The target was an Activator of Hsp90 ATPase homologue 1/2-like C-terminal domain-containing protein from Sphingobacterium.

Target sequence: MKNQLEARIIVEASIEQVWEVWTKAAYIKIWNVPFPGWHCPTVVNEVKTSGVFDFRMEKKDGSEGFNYKGKYTLVVPFERIEILQDDHRRSVILFKKKGDSVEVIEQFEQEEHTELTLQKDFCQAVLNKFKACVENNLK

Starting nanobody, numbered sequentially along the chain: DVQLQESGGGLVQAGGSLRLSCAASGSISNFNSVGWWRQAPGKEREFVARISTFRLKSLADSVKGRFTISIDSAENTLALQMNRLKPEDTAVYYCFARSDGEYWGQGTQVTVSS

Structure prediction before any mutation:
């Protein structure tokens, strides 16, 4: 990937728990919301090679919304997800066991004319919400 | 077929304000990114403002603090609020959208007199 950015997190959970929360629509609706006052009301997520995804994100008052969508070019359960977005930008999510924890690494092509730090901070914020969702789901 | 149409251009005195709008034939929610570019006479088209795939907002250094970009989902429009306009802001302003391709409006003239 050209002009690659990366964010990562360590999640104190099993790979099975991490994979379930990453891939299941009910969980995605919880963690895939990094902005205050927004929610994720609908999720289509066909987690297989050549499957499609479409995550709808909206302000809770309905005044603004968008869809994050694309296709999975490779899915290796519990290990690796490769994504191609509609604008042809690529990303890779890696899941690495580390003892009783899992390191989740998201690598992605930058979007032009958007500050690099804003893009990295956004991705990290989503990963932080993901970690909280997994670990709170264990309690 | 995607069509973008700008409106709201015109003549304004330095220090004044204008609001540009861009209407889209399809849902703006479906684009990865949307934005505004401008072209002054004798110059290349230059970036002004953008809303990214995840709706992060970015502006060119020359307009930061003066211009604001926004989407109105109910109206299905992209807007550019331009405050404290300067003569160097004079240009044709183009609405831009990107998804599987790049789409441009026909442009609207903004003229800032001193």

All structures and changes in binding described here were predicted by computation, and none was measured.

The mutation F54I, in CDR2 of the nanobody, ranked far lower than the starting design. The phenylalanine had rested against three aromatic residues of the target, F66, Y68 and F122, whereas the isoleucine variant could not be placed reliably on the target. Isoleucine is also hydrophobic, but it is smaller and branches close to the backbone, so it probably could not replace a flat ring among other rings.

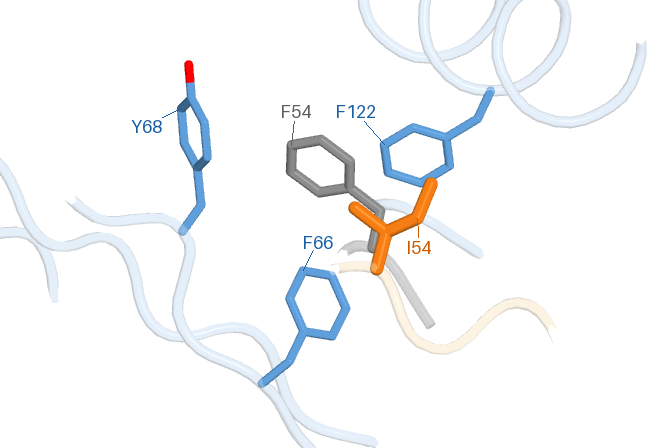
F54I beside target F66, Y68 and F122, with the old side chain in gray, the new one in orange and the target's residues in blue. Here and below, any dashes link polar atoms that lie close in one sampled model; the discussion ignores those that don't recur across predictions.

In CDR3, S99V ranked lower than the parent, the best design up to that point. The serine had grazed target D86 and D87, and the valine made no consistent contact, although nanobody S29 gained a backbone hydrogen bond to target R56. A hydroxyl may suit the edge of this acidic loop better than a nonpolar group does, but such slight contacts are thin evidence.

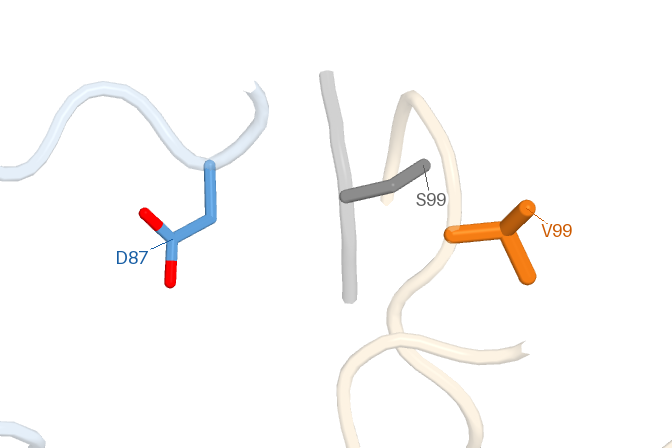
S99V near target D87.

With S52G in CDR2, the ranking was essentially unchanged, and the parent was retained. The serine had lain at the fringe of target E111 and T114, and the glycine still brushed E111. Nearby, nanobody R55 gained a salt bridge to target E64 and a hydrogen bond to the backbone of G65. Either the serine contributed little or these new bonds offset its removal.

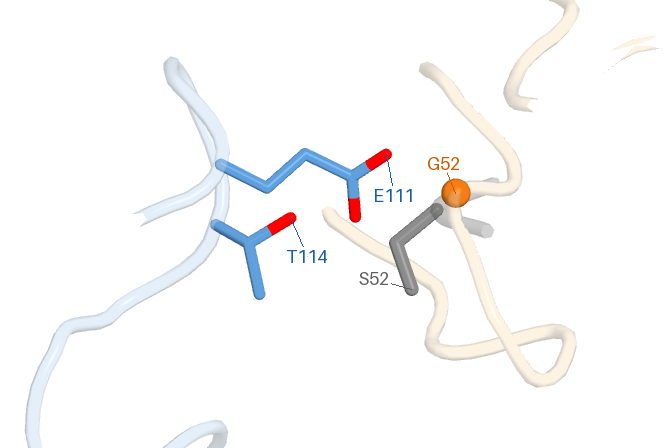
S52G with target E111 and T114.

Glycine at the next CDR2 position, T53G, ranked far lower. The threonine had formed hydrogen bonds to target R89 and E111 through its side chain, and another to E111 through its backbone. Without it, no dependable binding geometry emerged. Glycine removes the hydroxyl and also makes a loop more flexible, and either effect could have undone this small network.

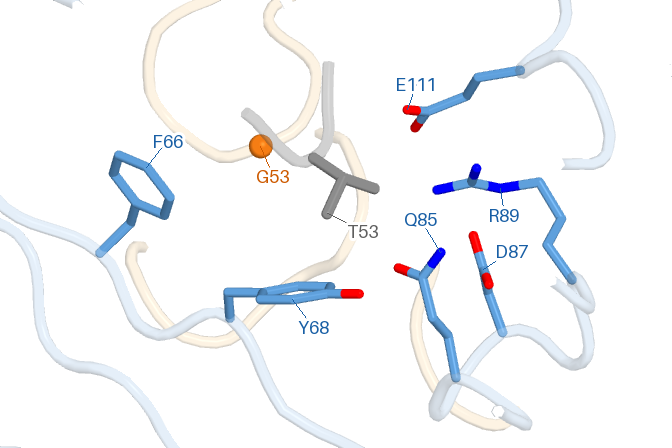
T53G, superimposed on the parent's pose, with target F66, Y68, Q85, D87, R89 and E111.

The CDR1 variant S33Y also fell far below the parent. The serine had made only marginal contact with target E111, yet the tyrosine left the position of the whole nanobody uncertain. A residue with little contact may still have little room, and the ring may have crowded the region where CDR2 met E111.

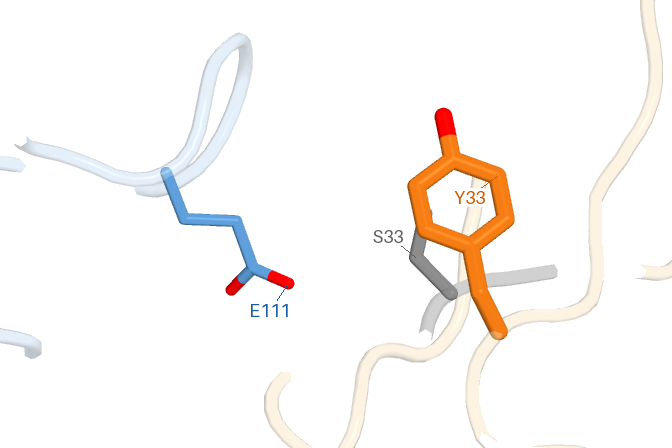
S33Y near target E111.

The mutation R50K, in CDR2, ranked far higher and became the new parent. Lysine preserved the arginine's interactions with the target: close contact with E111 and H113, a salt bridge to E111 and a hydrogen bond to the backbone of E112. The only addition was a contact between nanobody S29 and target F66, so the contacts do not explain the size of the gain. The compact amino group may have fitted this loop more easily than the broad guanidinium group while supplying the same charge.

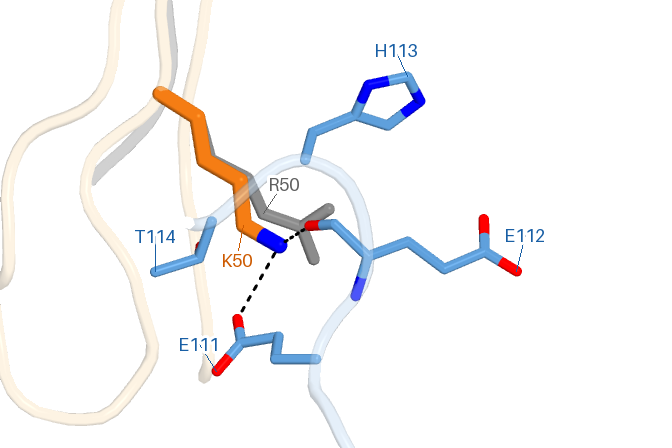
R50K with target E111, E112, H113 and T114.

On the R50K background, S29N in CDR1 lowered the ranking. The serine had hydrogen-bonded to target R56, lain against F66 and paired its backbone with that of N67, in a target strand. Asparagine gave up all of these and rested against G65 instead. Nanobody R55 gained a hydrogen bond to the backbone of target G65, but this apparently did not make up for the lost strand pairing.

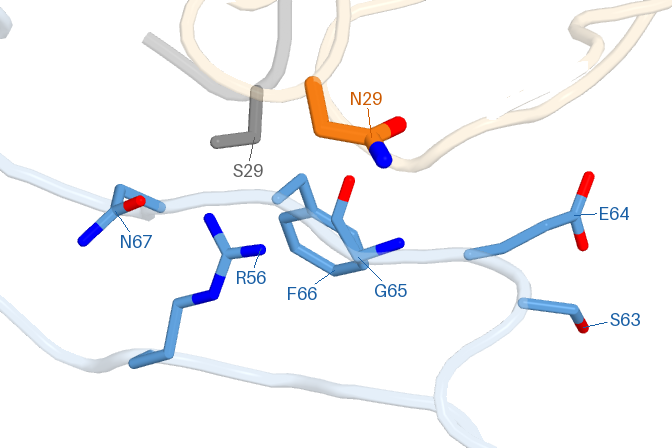
S29N with target R56 and the stretch from S63 to N67.

Placing tyrosine at the far end of CDR2, S58Y, gave a variant that ranked far lower. The serine had formed a hydrogen bond to target E115, and with tyrosine the complex could no longer be modelled with confidence. Both residues carry a hydroxyl, but tyrosine holds it at the end of a large ring, probably too far out to serve the same purpose.

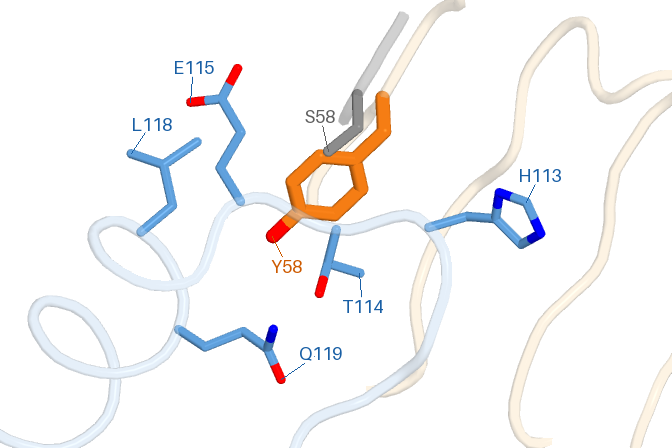
S58Y with target H113, T114, E115, L118 and Q119.

Glutamine at the same position, S58Q, ranked lower too, though by less. It lay against target H113 and T114 and replaced the hydrogen bond to the side chain of E115 with one to its backbone. Nanobody N32 also gained a hydrogen bond to the backbone of target D87. The added contacts brought no benefit, which suggested that a short side chain fitted best beside this loop.

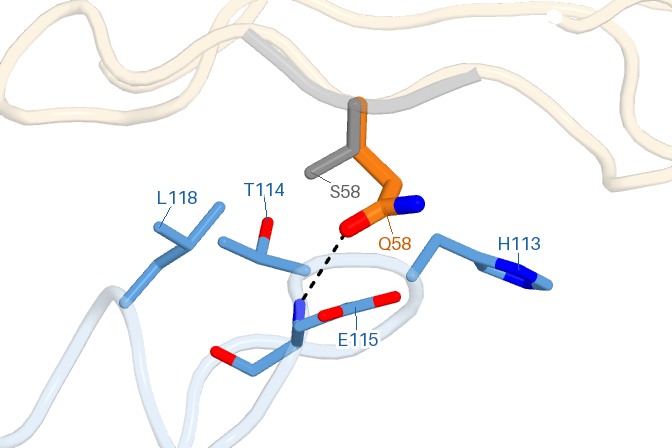
S58Q with target H113, T114, E115 and L118.

The CDR2 mutation T53V ranked far below the parent. Valine has nearly the shape of threonine, with a methyl group in place of the hydroxyl. The hydrogen bonds to target R89 and E111 all disappeared, leaving only glancing contact with F66 and N67, although nanobody N32 again bonded to the backbone of target D87. Taken with T53G, this pointed to the hydroxyl as the feature that mattered.

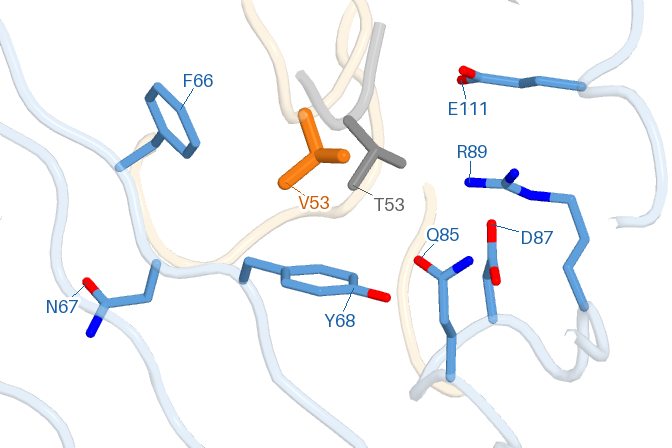
T53V with target F66, N67, Y68, Q85, D87, R89 and E111.

In CDR1, S29D ranked higher and was carried forward with R50K. Aspartate turned the serine's hydrogen bond with target R56 into a salt bridge, kept the backbone pairing with N67 and fitted against R56, G65 and F66. Nanobody N32 gained hydrogen bonds to target Q85 and the backbone of D87, while framework residue S73 lost a hydrogen bond to the backbone of target S63 and gained contact with E64. Because the similarly sized asparagine had ranked lower, the negative charge was the likely source of the gain.

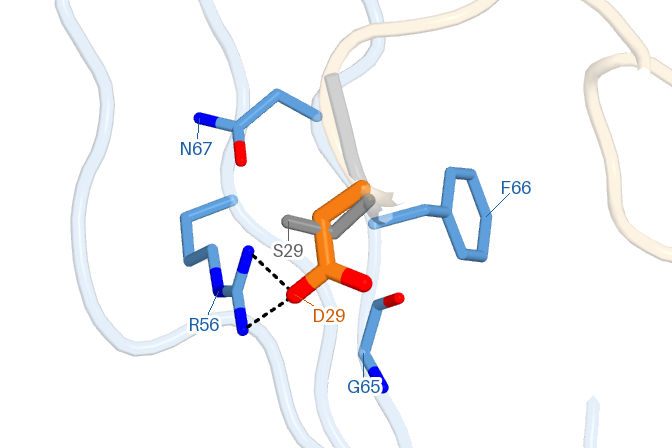
S29D with target R56, G65, F66 and N67.

Against this doubly mutated parent, the CDR1 mutation S33V ranked far lower. Valine skimmed target E111 just as serine had, but contacts changed around it. Nanobody W37 lost contact with target H113, and nanobody T53 lost its hydrogen bond to target R89 while gaining contact with F66. The nanobody's K50 shifted its packing from target E111 to T114, where it also formed a hydrogen bond. As with tyrosine, a larger and less polar side chain seemed to disturb the neighboring interactions.

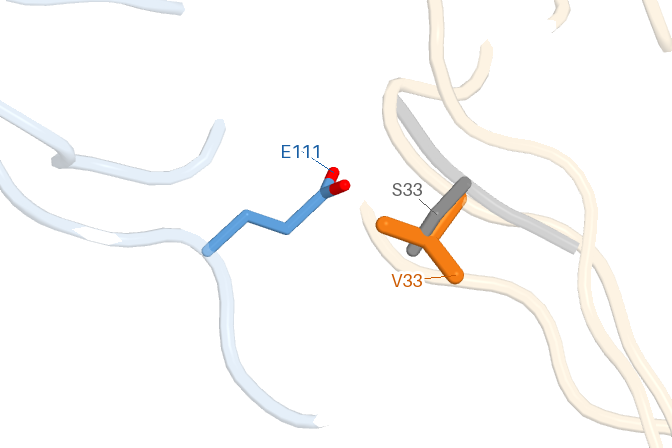
S33V near target E111.

The CDR2 variant L56M ranked about level with the parent and was not kept. Leucine had nestled among target F35, T114 and the helix residues L118 and F122. Methionine retained the last three and exchanged F35 for Q119. This largely hydrophobic patch appeared to accept either nonpolar side chain of moderate size.

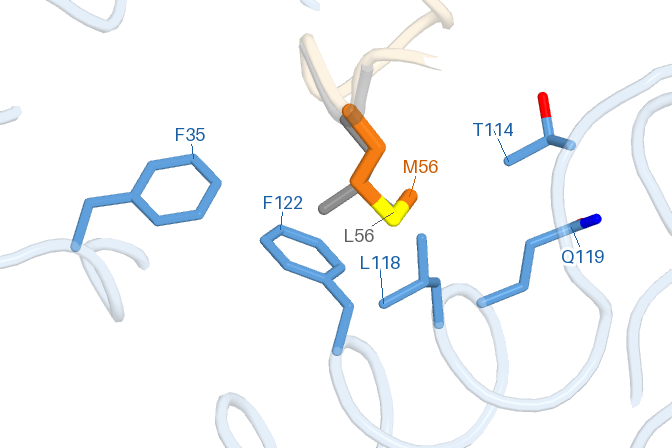
L56M with target F35, T114, L118, Q119 and F122.

A far lower ranking followed L56Y. Tyrosine still reached target F35, L118 and F122 but lost T114. In the framework, nanobody S73 lost its contact with target E64 and its hydrogen bond to the backbone of G65. Unlike flexible methionine, the rigid ring with its polar tip may have been unable to settle into the patch without shifting the nanobody.

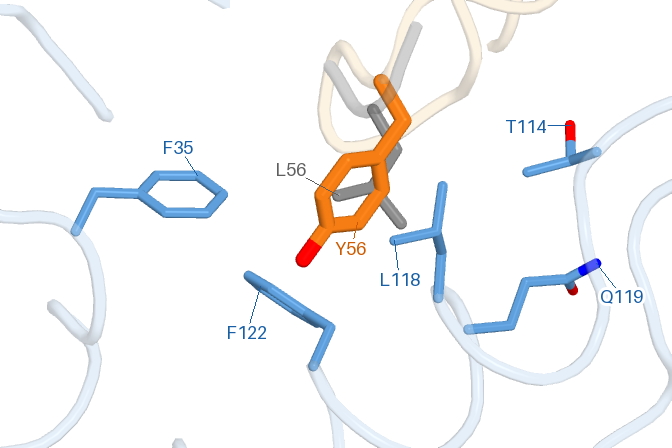
L56Y with target F35, T114, L118, Q119 and F122.

Replacing the CDR1 aspartate with phenylalanine, D29F, dropped the variant far down the ranking. The salt bridge to target R56 and the backbone pairing with N67 were lost, and the ring lay against E64 and G65. Nanobody N32 lost its hydrogen bonds to target Q85 and D87, and nanobody S73 its contact with target E64. New contacts from nanobody R55 to target E64 and G65 apparently did not compensate. Both lower-ranked substitutions at position 29 had thus lost the pairing with the strand.

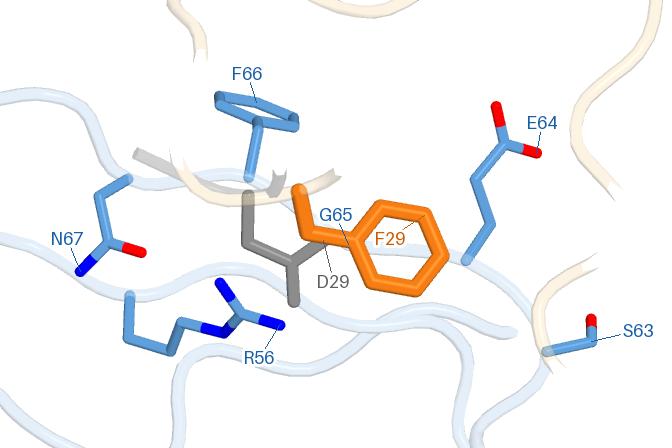
D29F with target R56 and the stretch from S63 to N67.

Also in CDR1, N32R ranked far lower than the parent. Asparagine had sat against target D87 and hydrogen-bonded to its backbone and to Q85. Arginine kept the bond to Q85 and touched Y68, D86 and D87, but it lost the bond to the backbone and brought its positive charge close to target R89. That repulsion plausibly outweighed any attraction to the two aspartates.

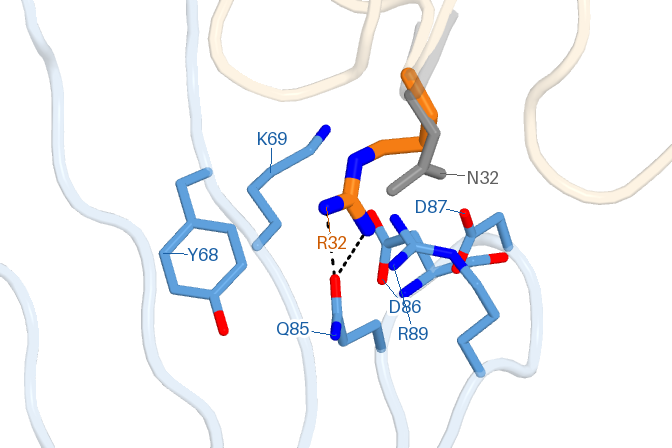
N32R with target Y68, K69, Q85, D86, D87 and R89.

When S58Y was introduced into CDR2 of the R50K/S29D parent, it again ranked far lower. Here the serine only brushed target H113, T114, E115 and L118, and tyrosine pressed against the last three. Nanobody T53 gained contact with target Y68, while nanobody L56 lost contact with target T114. Since this serine had no hydrogen bond to lose, excess bulk was the explanation most consistent with all the variants at position 58.

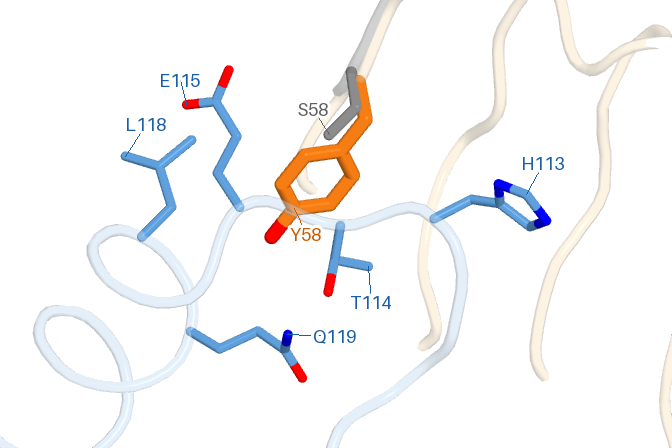
S58Y in the R50K/S29D background, with target H113, T114, E115, L118 and Q119.

The CDR2 mutation R55W produced a much lower ranking. Arginine had lain against target F66, and tryptophan extended this contact to W38 and E64. However, nanobody T53 lost both its hydrogen bonds to target E111, and nanobody L56 lost contact with target F35. New interactions from nanobody K50, S52 and T53 to target T114, E111 and Y68, respectively, suggested that the large ring had rearranged CDR2 at the expense of better contacts.

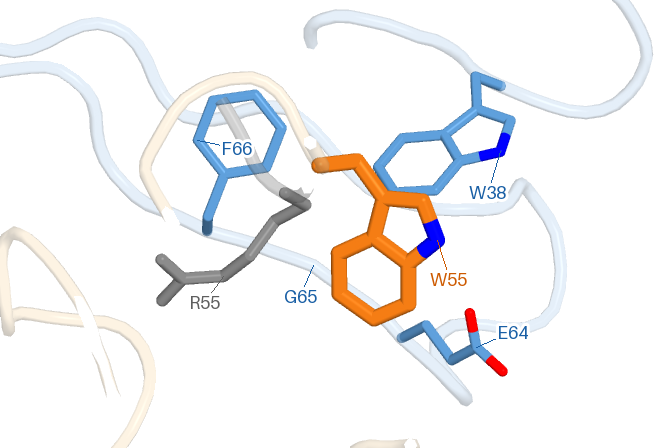
R55W with target W38, E64, G65 and F66.

The best design overall was S29D/R50K, which ranked far higher than the starting nanobody and had a confidently predicted interface.

Final sequence: DVQLQESGGGLVQAGGSLRLSCAASGSIDNFNSVGWWRQAPGKEREFVAKISTFRLKSLADSVKGRFTISIDSAENTLALQMNRLKPEDTAVYYCFARSDGEYWGQGTQVTVSS

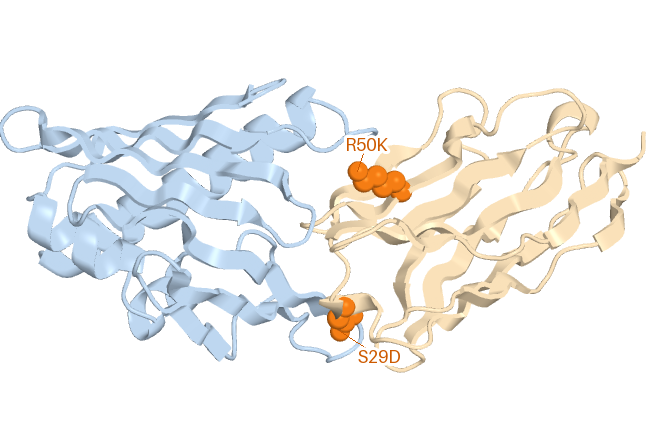
The final complex, with the target in pale blue, the nanobody in pale orange and the side chains of the S29D and R50K mutations as orange spheres.

For this target, the predictions favor a binder with a hydrophobic center and closely matched polar groups around it. In CDR2, they favor an aromatic ring at position 54 against target F66, Y68 and F122, and leucine or methionine at 56 against target L118 and F122. Position 53 is best served by the threonine hydroxyl linking target R89 and E111, and position 50 by lysine paired with target E111. In CDR1, they favor aspartate at 29, paired with target R56 while its backbone bonds to N67, and neutral asparagine at 32 beside target Q85 and D87.

Further modelled contacts, not tested by mutation, came from nanobody W37 and F47 to target H113, nanobody K64 to target E115, nanobody R98 to target D87, and nanobody S73 to the target stretch from S63 to G65. The predictions argue against enlarging the serines at binder positions 33, 58 and 99, placing large rings at 29, 55 or 56, or bringing a positive charge near target R89. Extra contact by a larger side chain did not raise the predicted affinity when it displaced the interactions already in place.